# Fitting a Two-Helix Minibinder to S-Adenosylmethionine Decarboxylase

A phenylalanine sits among the helices of this site on S-adenosylmethionine decarboxylase, with leucine, valine and tyrosine side chains nearby and charged residues around them. A 63-residue minibinder was modelled against this surface. All structures and rankings here were computed, not measured, so any statement about binding is a prediction.

Target: MGVVAIKQIEPAQEVWGIASSIDIYDCDPDKIRDADYIKNFVRDLCDLIDMKRFGETQVVHFGEDEKVAGFSMVQLIETSLISAHFANMTNTTYLDVFSCKPYDPEVVKNFAAGYFGGSTTNINVTYRK

Starting binder: NMSPYEEVIEILEQLRRILAKIVRIALKSGVSEEETRRIMSQAIPLFEVINRLQEIFRRLARQ

Binder helix 1 ran past the target's Arg43, Asp47 and Leu48, while helix 2 crossed its Phe111 and reached Lys31 and Tyr37. Mutations always refer to the binder, and each round was built on and compared with the best design so far.

## Round 1

Arg24Val + Phe47Arg + Glu48Lys + Arg58Met altered both helices. Arg24 had hydrogen-bonded to the backbone of target Asp47 and rested on Leu48 and Asp50. Phe47 had packed against the target's Asp44 and Phe111, Glu48 had paired with its Lys31 and hydrogen-bonded to Tyr37, and Arg58 had lain near its Arg43.

The variant ranked far worse, with no reliable pose. Putting charge into an aromatic contact and facing one lysine with another were both plausible causes.

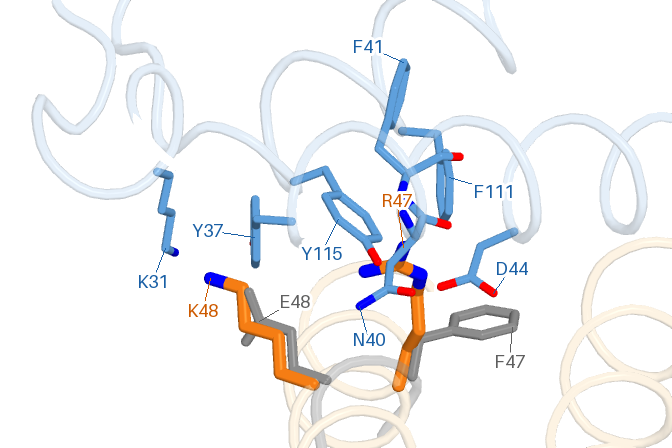
Phe47Arg and Glu48Lys laid onto the earlier pose near target Lys31, Tyr37 and Phe111, with old side chains gray, new ones orange and target residues blue. In every panel, a dashed line is a polar contact in that particular model; a bond that most other predictions lack is treated as absent in the text.

## Round 2

In Glu13Asp + Arg24Tyr, the glutamate had formed a salt bridge with target Arg43 while lying near Asp47, and the arginine had held the backbone of Asp47.

The ranking hardly moved, and the starting design stayed. Asp13 made no steady contact, while Tyr24 packed on target Leu48 and Val107. The pose shifted: binder Arg17 and Lys28 reached the target's Asp47 and Asp104, and Ile44 left Phe111. New packing may have offset the lost polar bonds.

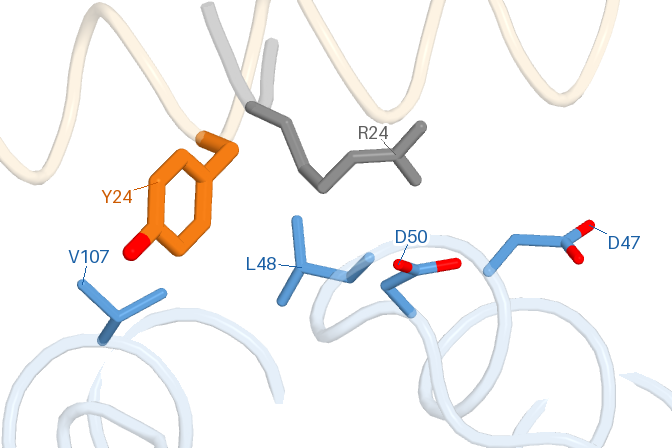
Arg24Tyr beside target Asp47, Leu48, Asp50 and Val107.

## Round 3

Glu13Lys + Arg16Met + Arg24Leu + Phe47Met revisited three positions and added Arg16, which had bridged to target Asp44 and Asp47 while lying against Arg43.

By the score this was far inferior, and no placement could be trusted. Methionine cannot form salt bridges, and Lys13 would have faced a positive arginine, so poorer charge matching probably contributed.

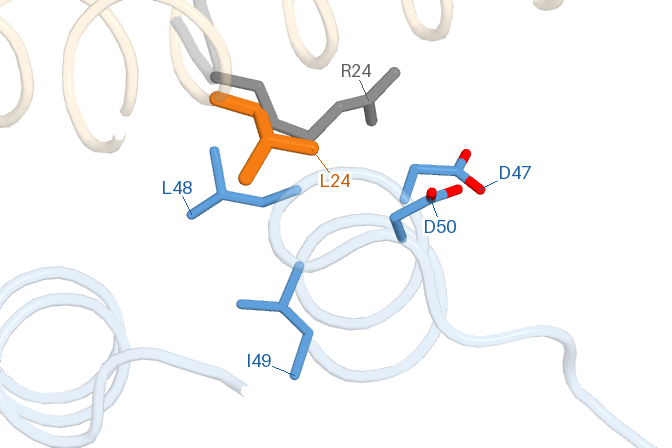
Arg24Leu laid onto the earlier pose near target Asp47, Leu48 and Asp50.

## Round 4

Arg24Thr + Glu48Gln replaced the arginine on the backbone of target Asp47 and the glutamate paired with target Lys31.

The pair ranked far worse. Thr24 hydrogen-bonded to the backbone of target Leu48 instead. Gln48 kept its contacts with Tyr37 but lost the salt bridge. An amide preserves glutamate's shape without its charge, which suggested that the charge mattered, although the shorter Thr24 could share the blame.

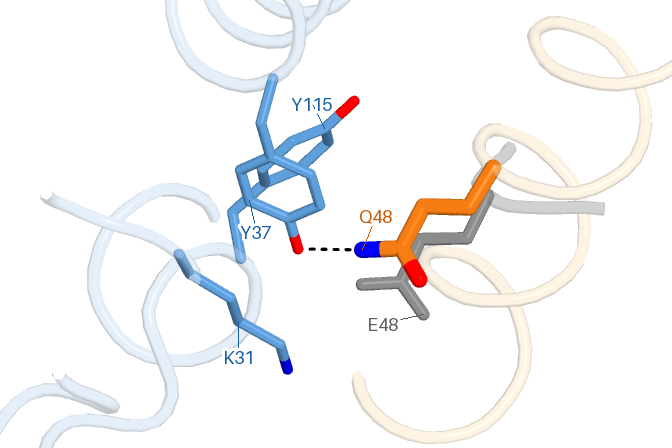
Glu48Gln with target Lys31, Tyr37 and Tyr115.

## Round 5

Phe47Pro + Glu48Gln changed neighbors in helix 2, one packed on target Asp44 and Phe111, the other bonded to Lys31 and Tyr37.

The result was far inferior and could not be docked with confidence. Proline lacks the backbone NH that a helix needs, so it probably distorted helix 2 besides removing the aromatic ring.

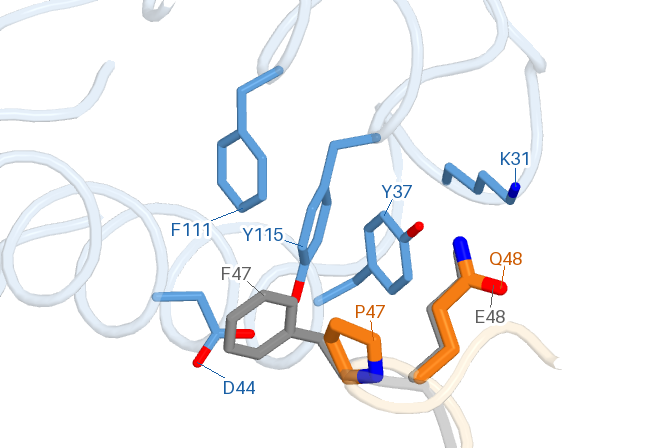
Phe47Pro and Glu48Gln laid onto the earlier pose near target Lys31, Tyr37 and Phe111.

## Round 6

Arg24Lys + Glu48Asp kept both charges while shortening the side chains that had reached the target's Asp47 backbone and Lys31.

This variant ranked far worse. Lys24 packed on target Leu48 and paired with Asp50, but Asp48 only grazed Tyr37 and lost Lys31. Binder Glu13 and Gln54 also let go of target Arg43. Position 48 seemed to need length as well as charge, though it was not changed alone.

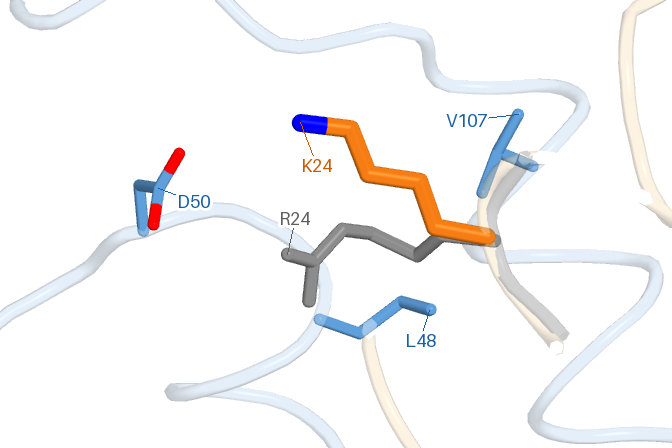
Arg24Lys near target Leu48, Asp50 and Val107, with the old binder laid onto the new pose.

## Round 7

Leu27Ile + Gln54Arg changed a leucine resting on target Val107 and a glutamine hydrogen-bonded to target Arg43.

The variant ranked better, and both mutations were carried forward. Ile27 still packed on Val107. Arg54 sat near the like-charged Arg43, while binder Asn51 lost its bond to that residue and Arg58 moved away from it. These contacts did not explain the gain.

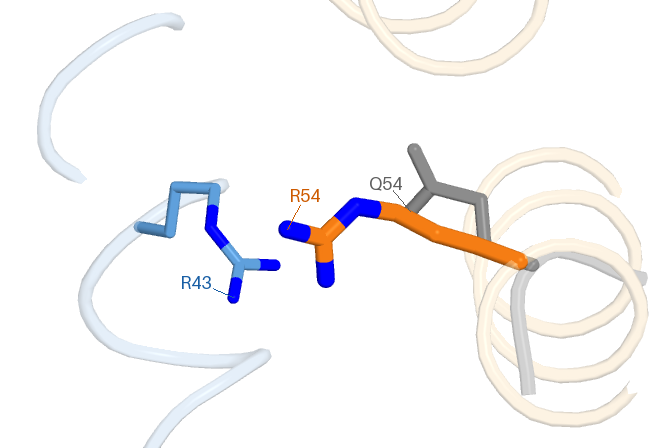
Gln54Arg next to target Arg43.

## Round 8

In Arg24Gln + Glu33Tyr, Arg24 had touched the target's Asp47 backbone and Asp50, and Glu33 had lain near the like-charged target Glu106.

The design proved inferior by the score. Gln24 hydrogen-bonded to target Asp50 and the Leu48 backbone, while Tyr33 only brushed Glu106 and Asn110. Perhaps glutamine covered this acidic edge less well than the longer, positive arginine.

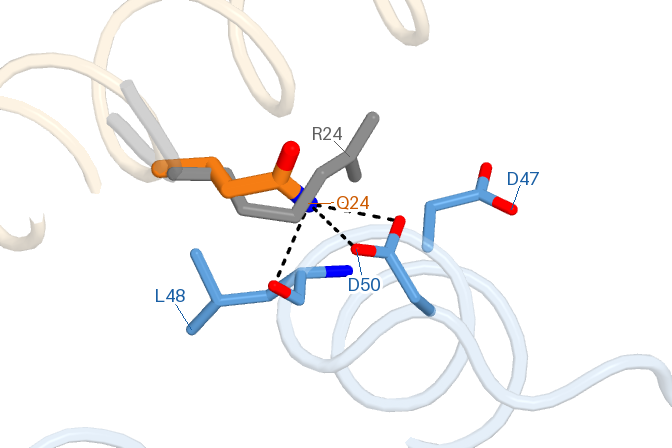
Arg24Gln with target Asp47, Leu48 and Asp50.

## Round 9

Thr36Ser + Met40Leu involved a threonine with no steady contact and a methionine then packed among target Leu48, Val107 and Phe111.

The pair was superior by the score and became the best design so far. Leu40 kept those partners and added target Asn110, while Ser36 lightly touched Val107. Leucine, being less flexible than methionine, may have filled this nonpolar patch at a lower entropic cost, but its effect was not isolated.

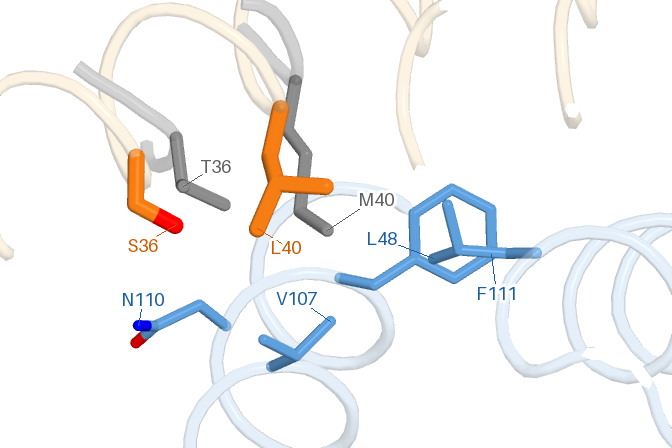
Thr36Ser and Met40Leu with target Leu48, Val107, Asn110 and Phe111.

## Round 10

Arg17Lys + Ile22Ser + Arg37Ala + Arg58Glu worked on the periphery. Arg17 had skimmed target Asp47, Ile22 had no steady partner, Arg37 had packed on target Asn110, and Arg58 was again near target Arg43.

Together they ranked better, and all four were kept. Lys17 and Ala37 made only glancing contacts, Ser22 and Glu58 no steady ones, and Leu40 lost Asn110. However, binder Arg54 and Glu55 gained hydrogen bonds to target Asn40. Less positive charge near Arg43 may have let the end of helix 2 settle closer.

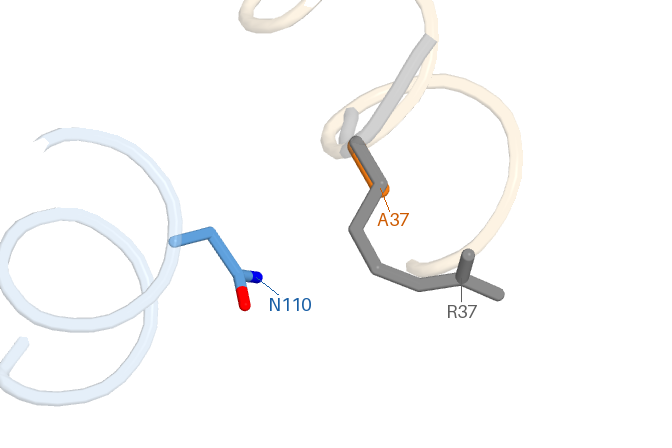
Arg37Ala beside target Asn110.

## Round 11

Arg16Ala + Ile44Leu + Phe47Tyr + Arg54Ala spanned the interface. Arg16 had paired with target Asp44 and Asp47, and Ile44 had packed on the target's Phe111, Gly114 and Tyr115. Phe47 had also met Phe111, and Arg54 had bonded to target Asn40.

The ranking was far worse, and the pose became uncertain. Losing Arg16's salt bridges was a likely cause, so the two conservative swaps could not be judged separately.

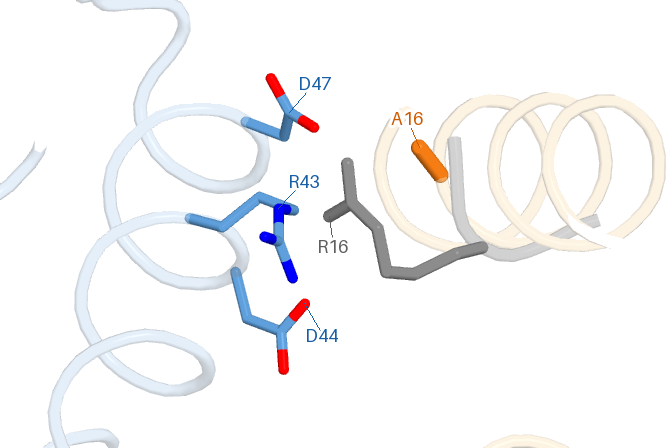
Arg16Ala laid onto the earlier pose near target Arg43, Asp44 and Asp47.

## Round 12

Glu33Pro + Glu55Gln removed one acid near target Glu106 and another that had hydrogen-bonded to target Asn40.

The variant ranked about level and was not adopted. Pro33 had no steady contact, and Gln55 just grazed target Asp36 and Asn40. Proline was probably tolerated because position 33 lay near the start of its helix, where the missing NH costs little.

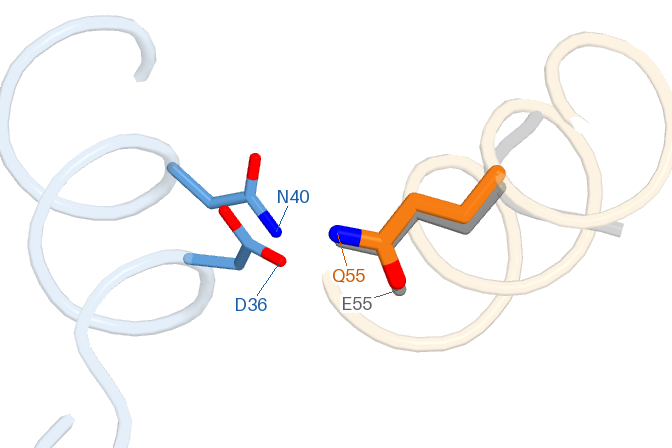
Glu55Gln near target Asp36 and Asn40.

## Round 13

Phe47Asn + Asn51Ser changed the ring on target Phe111 and, one turn along, an asparagine that had packed on target Asn40 and hydrogen-bonded to Asp44 and Tyr115.

This was far inferior by the score, with no dependable pose. The smaller side chains probably left a gap at the center and fell short of Asn51's partners.

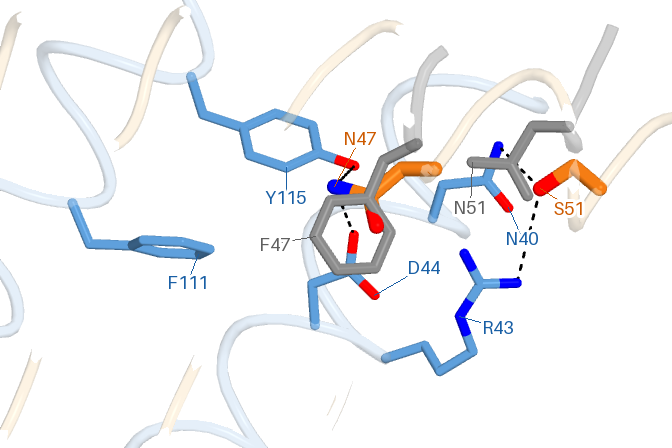
Phe47Asn and Asn51Ser with target Asn40, Asp44, Phe111 and Tyr115.

## Round 14

In Ile25Glu + Leu40Ile, Ile25 had made no steady target contact, while Leu40 had lain on target Leu48, Val107 and Phe111.

The score was essentially unchanged, and neither mutation was kept. Glu25 stayed clear of the target, and Ile40 traded Leu48 for Asn110. The patch apparently accepted either branched shape.

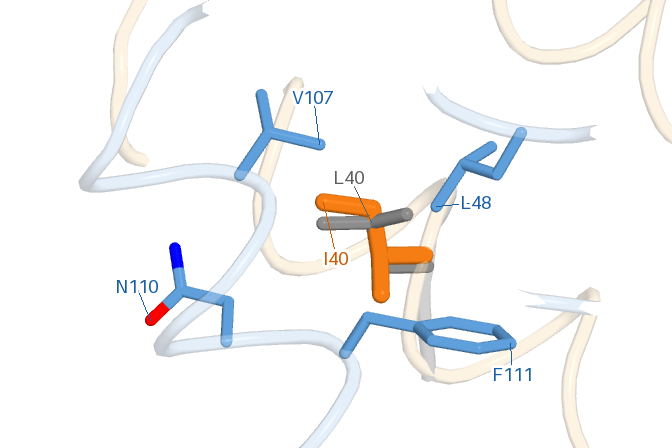
Leu40Ile among target Leu48, Val107, Asn110 and Phe111.

## Round 15

Ala37Glu + Leu40Gln put polar side chains in place of an alanine grazing target Asn110 and the leucine on the nonpolar patch.

It ranked about the same, leaving the best design so far in place. Glu37 packed on Asn110. Gln40 lost target Leu48 but packed on Val107 and Phe111 and hydrogen-bonded to the Phe111 backbone, which may have paid for placing an amide there.

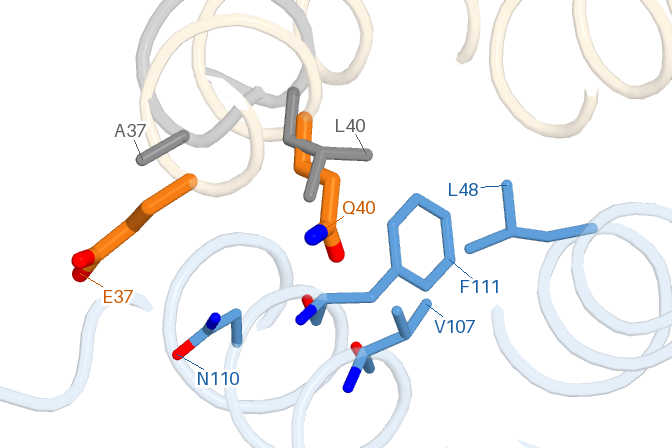
Ala37Glu and Leu40Gln with target Leu48, Val107, Asn110 and Phe111.

## Round 16

Ala37Arg + Arg54Ile restored the original residue beside target Asn110 and replaced the arginine bonded to target Asn40.

The design ranked worse. Arg37 and Leu40 both packed on Asn110, but Ile54 made no steady contact. Extra packing on Asn110 did not rescue it, and the lost bond to Asn40 was a plausible cost.

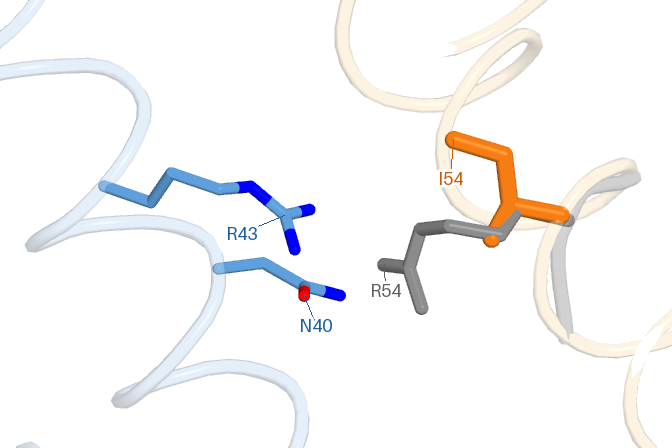
Arg54Ile near target Asn40 and Arg43.

## Round 17

Arg16Ile + Ala20Lys + Glu48Gln + Asn51Arg combined four interface changes. Arg16 had paired with target Asp44 and Asp47, Ala20 had rested on Asp47, Glu48 had held target Lys31, and Asn51 had bonded to Asp44 and Tyr115.

The variant was far inferior and had no convincing placement. It removed salt bridges from both helices, and the long Lys20 and Arg51 may have crowded closely fitted positions.

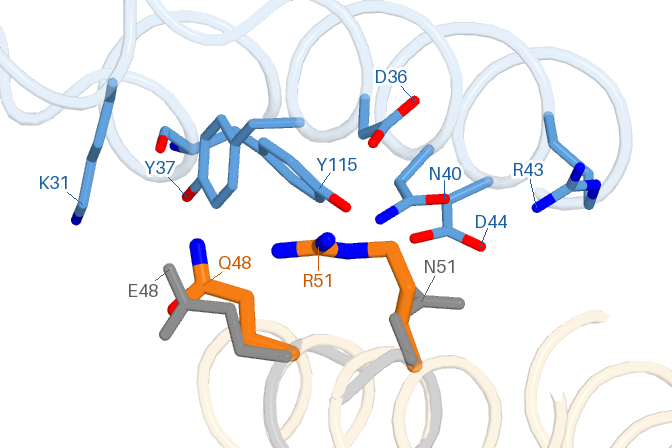
Glu48Gln and Asn51Arg laid onto the earlier pose near target Lys31, Tyr37, Asn40, Asp44 and Tyr115.

## What the Predictions Favor

The best design overall came from round 10 and carried Arg17Lys + Ile22Ser + Leu27Ile + Thr36Ser + Arg37Ala + Met40Leu + Gln54Arg + Arg58Glu. It ranked far better than the start, with a confidently predicted interface.

Final binder: NMSPYEEVIEILEQLRKILAKSVRIAIKSGVSEEESARILSQAIPLFEVINRLREIFERLARQ

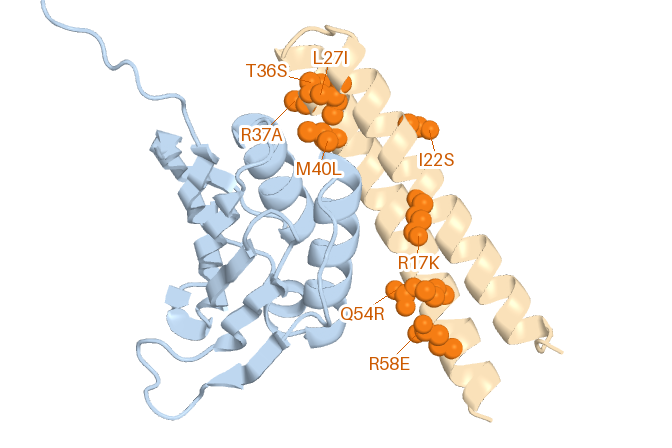
The final complex, with the target pale blue, the binder pale orange and side chains that differ from the start as orange spheres.

The predictions favor a nonpolar center, with binder Phe47, Ile44 and Leu40 around target Phe111, and Val23 and Ile27 on target Leu48 and Val107. Position 40 also tolerated isoleucine or glutamine. Around that center they favor long charged side chains: Arg16 for target Asp44 and Asp47, and Glu48 for target Lys31 and Tyr37. They also favor Asn51 bonding to target Asp44 and Tyr115, a polar side chain at 54 that reaches target Asn40, and arginine, or perhaps tyrosine, at 24.

Every variant that changed binder position 16, 47, 48 or 51 ranked far worse, though always alongside other mutations. The changes to avoid therefore appear to be removing the ring at 47, neutralizing 16, and shortening, neutralizing or reversing the acid at 48. The gains came from modest repacking and changes at the rim, with those four residues left intact.